# Substitutions in a nanobody against elongation factor Ts

The target is elongation factor Ts from Planctomycetota: MAITAQQVNDLRQRTGAGLMECKGALAESGGDLEKAVDILRKKGRAKADKLADREAKAGRVGAYVHFNGKVAAMVELTSETDFVANTDDFQNLLRDIALHISFAKPTVVKREQLSPELIEREKAIFEDQVKGKPAEMAEKILQGKLEKGLFMQHVLLDQEFCNQEKFKGTISEMLKAVVGKIRENITVRRFAWFEIGTGAAASL

The starting nanobody, numbered sequentially along its chain: QVQLVESGGGLVQAGGSLRLSCAASGFTISDYNMAWYRQAPGKEREWVAAIIVGIGEIKYADSVKGRFTISRDNAKNTVYLQMNSLKPEDTAVYYCYVRVNGKYWGQGTQVTVSA

Predicted structure:
Amino acid sequence: MAITAQQVNDLRQRTGAGLMECKGALAESGGDLEKAVDILRKKGRAKADKLADREAKAGRVGAYVHFNGKVAAMVELTSETDFVANTDDFQNLLRDIALHISFAKPTVVKREQLSPELIEREKAIFEDQVKGKPAEMAEKILQGKLEKGLFMQHVLLDQEFCNQEKFKGTISEMLKAVVGKIRENITVRRFAWFEIGTGAAASL
Amino acid sequence: QVQLVESGGGLVQAGGSLRLSCAASGFTISDYNMAWYRQAPGKEREWVAAIIVGIGEIKYADSVKGRFTISRDNAKNTVYLQMNSLKPEDTAVYYCYVRVNGKYWGQGTQVTVSA
Repeated sequence: MAITAQQVNDLRQRTGAGLMECKGALAESGGDLEKAVDILRKKGRAKADKLADREAKAGRVGAYVHFNGKVAAMVELTSETDFVANTDDFQNLLRDIALHISFAKPTVVKREQLSPELIEREKAIFEDQVKGKPAEMAEKILQGKLEKGLFMQHVLLDQEFCNQEKFKGTISEMLKAVVGKIRENITVRRFAWFEIGTGAAASL
Repeated sequence: QVQLVESGGGLVQAGGSLRLSCAASGFTISDYNMAWYRQAPGKEREWVAAIIVGIGEIKYADSVKGRFTISRDNAKNTVYLQMNSLKPEDTAVYYCYVRVNGKYWGQGTQVTVSA
């Protein structure tokens, strides 16, 4: 039950959370490091959710051009203040999101931006693919196909970050982790990517 | 409730130094981002220095890097701005800033740097 300085330091290194937050999480988990990490992530998400409606009109534009010159991405990441936009945490997040977009090539930031016609077409295909299976099995398979075949392919916030060694989770979770850490709302307002030989040649 | 009180401003010759203090009440400074802003007459208010919550990442505007140092004393619930090598263009009212449930500013402290 006694929380050691080593345990607190290990949790701090893994999470970037403040000392008192780490001590509290370890106390709550009974000294279990993995549970304490989960506790801190949960609290960070809760903090981010409370901030989600705040206006965030400051920010920074970031870009990534791959070494071979064949793909590039540009991102508008917003913050509530310009000094947060100048922090290392914010700029690292911006760089990571730009690089991720160049790799994962989403088409929209969030699910609400998906075309209703696309959603209905893909749902119909997936429902047909599970036709004739037991209801419990069909429901599980359908949900998995929606996540993998629609949301994960098109929606930035639903995609798993391309470098799971740096951050394990989705772009949404990565955003929320930073928001919870720096206590300002941060959003991806918009993005673009180009890849040589893909997409229409039209502008806009 | 939430209150920020700046002090330490004054008149100083170019090349001189001043230390500003921001005494906070109604919240714990280590739980929030704290920043110093300044506003010269006829100009927009601009950020100069900030301490970010958590491990206390510190950032400066390019115009003050190497000359200004922000710090905090959590026991006194106070944020400081050490201003060295002051220039006439540093002349402004300096404000302490925090966002708790809303944005809060101090009343400001005047810094005047004479040539």

All structures and effects here come from comparing computed predictions, and none has been measured.

## Step 1: D31E

The binder's D31, in CDR1, hydrogen-bonds through its backbone to target R183. The D31E variant is predicted to be a stronger binder than the starting design, so it becomes the parent, the design on which further substitutions are built.

E31 keeps that bond. In CDR2, G54 gains a backbone hydrogen bond to target G18 and I55 meets target K181, while E57 loses its hold on target D88. The benefit may therefore be indirect, coming from how CDR2 settles.

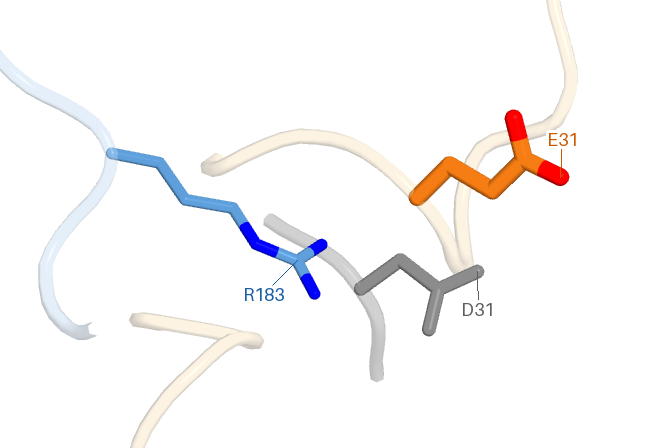
D31E beside target R183, with the old side chain gray, the new one orange and target residues blue. These views use one predicted model apiece and draw its polar contacts as dashes; some don't hold up in repeat predictions, and the text doesn't count them.

## Step 2: K103V

K103, in the binder's CDR3, only grazes target E80. The K103V variant is modelled to be about as good a binder as the parent, which stays unchanged.

Valine makes no steady contact, and binder V100 loses its backbone hydrogen bond to target R54. Neither contact seems to contribute much here.

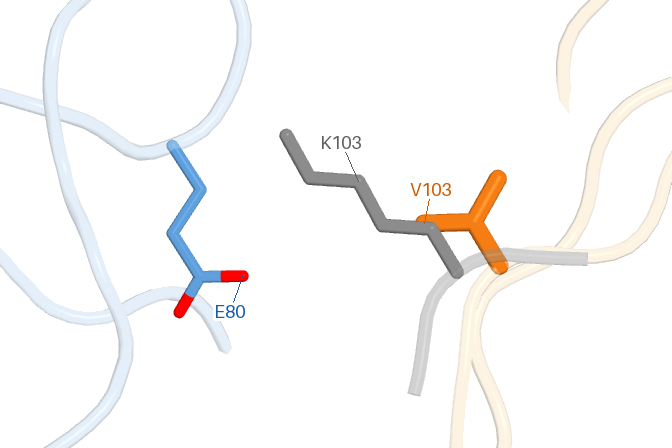
K103V beside target E80.

## Step 3: A35T

The small A35 of CDR1 rests against target F83. In this binder, A35T sharply reduces predicted binding and is dropped.

The variant cannot be placed reliably on the target, so its contacts are unknown. A likely reason is that threonine, branched and partly polar, crowds the space that the F83 ring occupies.

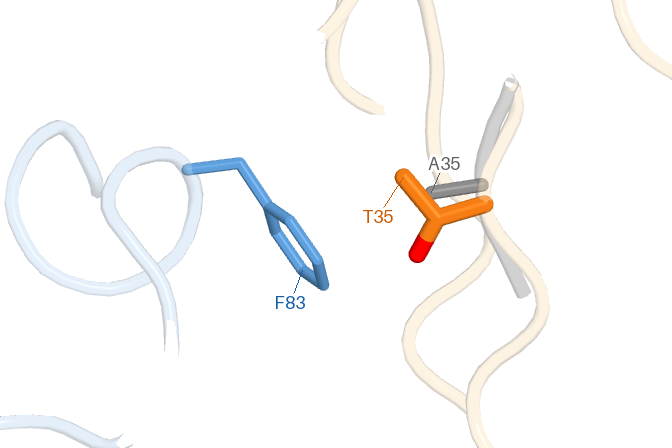
A35T beside target F83.

## Step 4: Y97Q

Y97, in CDR3, lies against target T81 and F83. Built from the parent, the Y97Q variant is predicted to be the weaker binder and is set aside.

Glutamine hardly reaches F83, and binder K59 loses its hydrogen bond to target N86. A flexible, polar amide is probably a poor replacement for a ring beside this hydrophobic side chain.

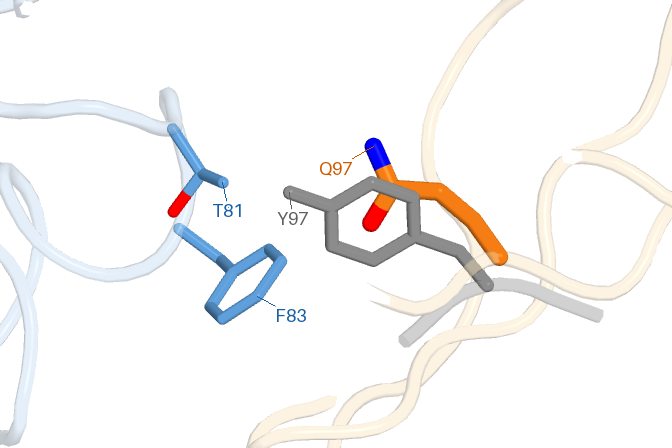
Y97Q beside target T81 and F83.

## Step 5: Y97F

Y97F removes the hydroxyl from the same binder tyrosine, next to target T81 and F83. The variant is computed to be a better binder than the parent and takes its place.

F97 keeps both contacts. Elsewhere, binder Y37 gains a hydrogen bond to target D82, K103 gains one to the backbone of target E80, and K59 forms a salt bridge with target D88. Read alongside Y97Q, this suggests that the ring is useful, while the hydroxyl hinders a close fit.

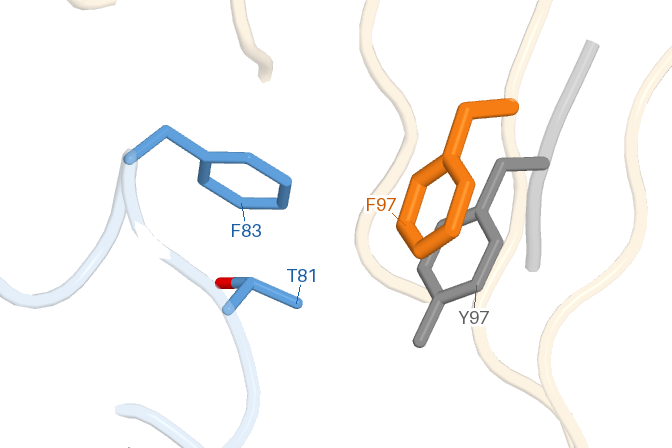
Y97F beside target T81 and F83.

## Step 6: V53P+R99L

V53, in CDR2, touches target R183. R99, in CDR3, forms a salt bridge with target E80 but also presses against the like-charged target R54. Together, V53P+R99L boost predicted binding, and both are carried forward.

P53 only brushes R183, while L99 nestles against target E80 and E184. Binder N33 gains a hydrogen bond to E184 and I55 reaches target I182, though K59 loses its salt bridge. Leucine may relieve charge repulsion and proline may stiffen CDR2, but their contributions cannot be separated.

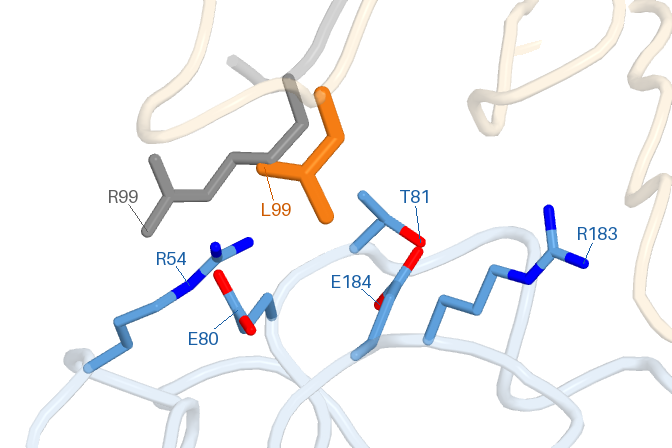
R99L among target R54, E80, T81, R183 and E184.

## Step 7: I55V

I55, in CDR2, contacts target T87, K181 and I182. The I55V variant is predicted to be neither stronger nor weaker than the parent, so isoleucine stays.

Valine retains K181 and I182 and trades T87 for target D89. The shorter branched side chain appears to cover this patch adequately.

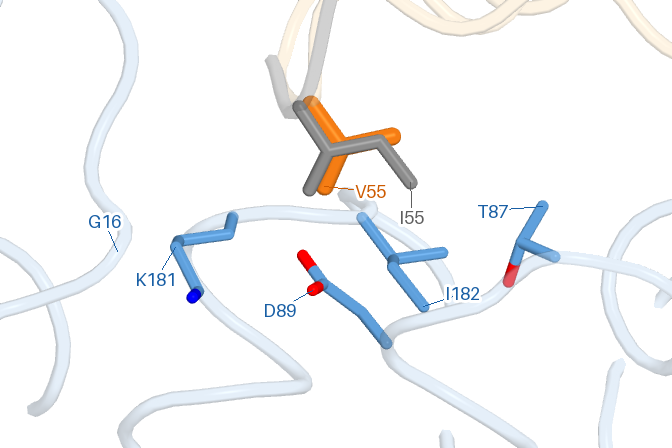
I55V among target T87, D89, K181 and I182.

## Step 8: A50G

The methyl group of A50, in CDR2, touches target F83. The A50G variant is modelled to be a far worse binder than the parent and is discarded.

Glycine scarcely meets F83, and binder N33 and Y37 also lose contact with that ring. One methyl group thus seems to help seat F83 against several neighbours.

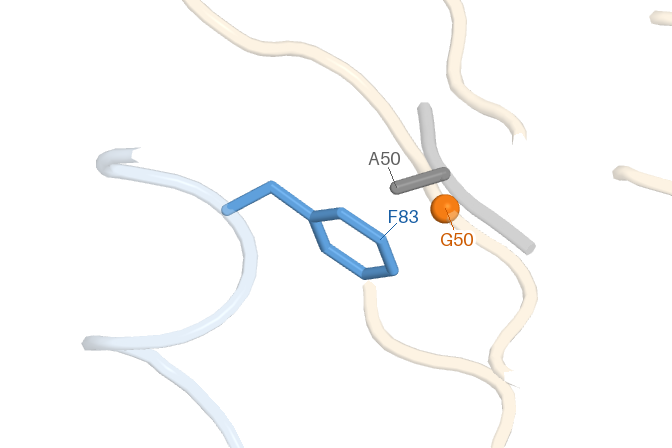
A50G beside target F83.

## Step 9: I55F

I55F puts an aromatic ring where the binder's isoleucine meets target T87, K181 and I182. The substitution reduces predicted binding and is not kept.

F55 leaves all three for target R12, and binder K59 loses its contacts with target N86. The ring is probably too bulky for a site that accepts isoleucine or valine.

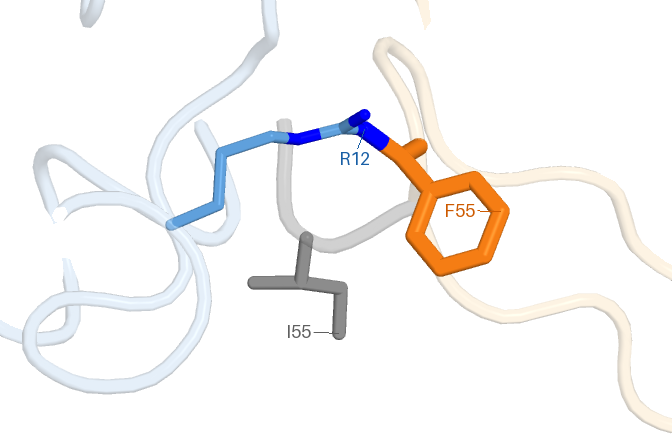
I55F beside target R12, with the old binder laid onto the new pose.

## Step 10: E31G+F97Y

Binder E31 bonds through its backbone to target R183, and F97 sits against target T81 and F83. The E31G+F97Y variant is predicted to be much the weaker binder, so the parent stands.

Both new residues keep these contacts, which leaves the loss unexplained. Restoring the hydroxyl may undo the gain from step 5, and glycine may loosen CDR1, but this step isolates neither effect.

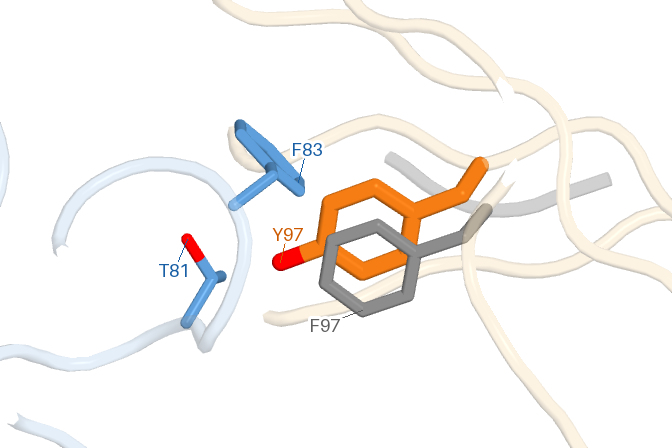
F97Y beside target T81 and F83.

## Step 11: L99I

L99, in CDR3, lies against target E80 and E184. The L99I variant is computed to be a worse binder than the parent and is dropped.

Isoleucine touches the same residues, so the contacts offer no explanation. Branching closer to the backbone may fit less comfortably here.

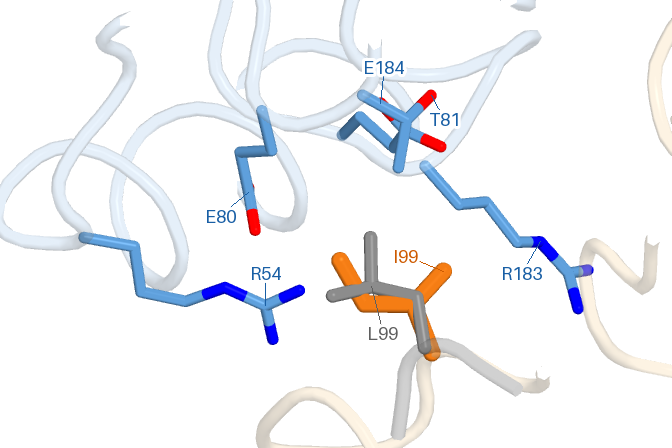
L99I among target R54, E80, T81, R183 and E184.

## Step 12: L99F

L99F enlarges the same binder side chain beside target E80 and E184. It greatly reduces predicted binding, and leucine remains.

Phenylalanine adds contacts with target R54 and T81, but binder V100 loses its backbone bond to R54 and K59 no longer rests against target N86. The ring may be wedging the surfaces apart, so touching more residues need not mean a better fit.

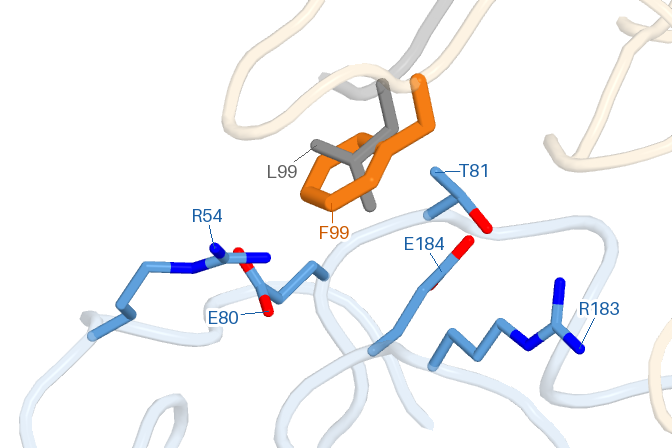
L99F among target R54, E80, T81, R183 and E184.

## Step 13: A35R+I55L

Binder A35 touches target F83, while I55 meets target T87, K181 and I182. The A35R+I55L variant is predicted to bind far more weakly than the parent, and neither substitution is kept.

No dependable arrangement of the complex emerges. Given A35T, a long, charged arginine beside F83 is the likelier cause, although I55L may also contribute.

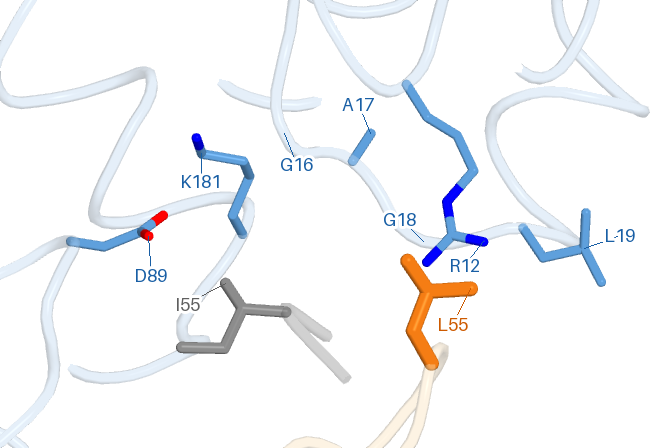
I55L near target G18, D89 and K181, with the variant laid onto the earlier design's pose.

## Step 14: I52M

I52, in CDR2, is another neighbour of target F83. The I52M variant is modelled to be a worse binder than the parent and is set aside.

Methionine keeps F83 and reaches target T87, but binder I55 loses its contacts with T87, K181 and I182. The longer side chain may displace that part of the loop.

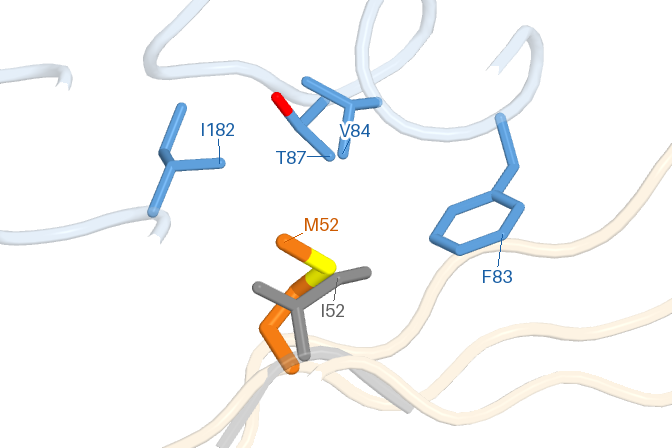
I52M among target F83, V84, T87 and I182.

## Step 15: K59H

K59, in CDR2, lies along target N86 and T87 and hydrogen-bonds to the N86 backbone. K59H leaves predicted binding about the same, and the parent is retained.

Histidine keeps only the T87 contact, which suggests that lysine's charge and hydrogen bond are not essential.

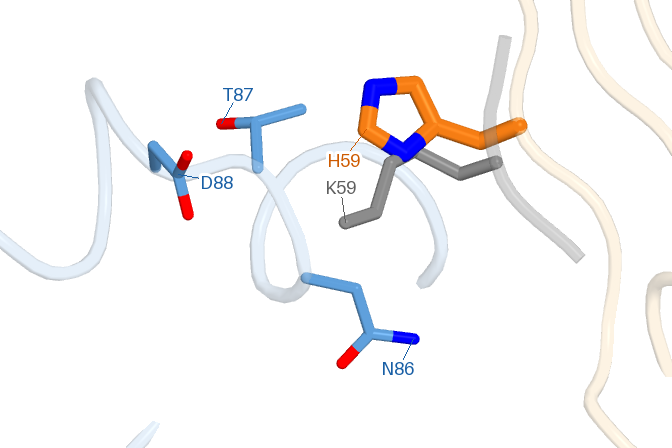
K59H beside target N86, T87 and D88.

## Step 16: A50L

A50L replaces the binder's alanine next to target F83 with a larger hydrophobic residue. The variant is predicted to be by far the weaker binder and is discarded.

Its position on the target is too uncertain to read contacts from. Leucine probably takes up room that F83 needs, whereas glycine leaves a gap.

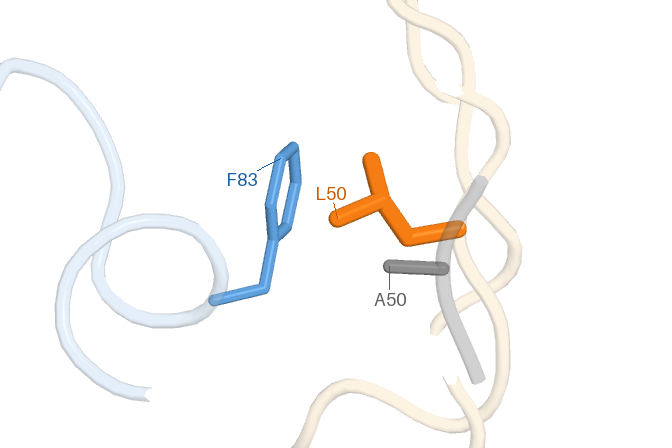
A50L beside target F83.

## The final design: D31E+V53P+Y97F+R99L

The best design is the parent made in step 6: QVQLVESGGGLVQAGGSLRLSCAASGFTISEYNMAWYRQAPGKEREWVAAIIPGIGEIKYADSVKGRFTISRDNAKNTVYLQMNSLKPEDTAVYYCFVLVNGKYWGQGTQVTVSA

It is predicted to bind far better than the starting nanobody, and its interface is modelled with confidence.

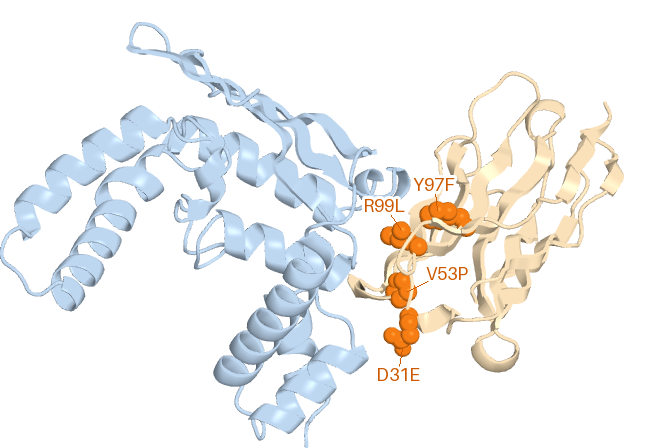
The whole final complex, with the target pale blue, the binder pale orange and side chains that differ from the start as orange spheres.

## What this target wants from a binder

Above all, the predictions favor a snug pocket for target F83, lined by binder N33, A35, Y37, W47, A50, I52 and F97. They prefer alanine at 35 and 50, isoleucine over methionine at 52, and a ring without a hydroxyl at 97.

Around that pocket, they favor leucine at binder position 99, against target E80 and E184, and isoleucine or valine at 55, against target K181 and I182. Glutamate is preferred to aspartate at 31, while proline at 53 is supported only in combination with L99. Positions 59 and 103 each tolerate the one alternative tried.

The predictions argue against adding bulk at 35, changing size in either direction at 50, and placing phenylalanine at 55 or 99. They also give little reason to pursue the salt bridge from binder K59 to target D88, which appears in several variants expected to bind more weakly and is absent from the final design.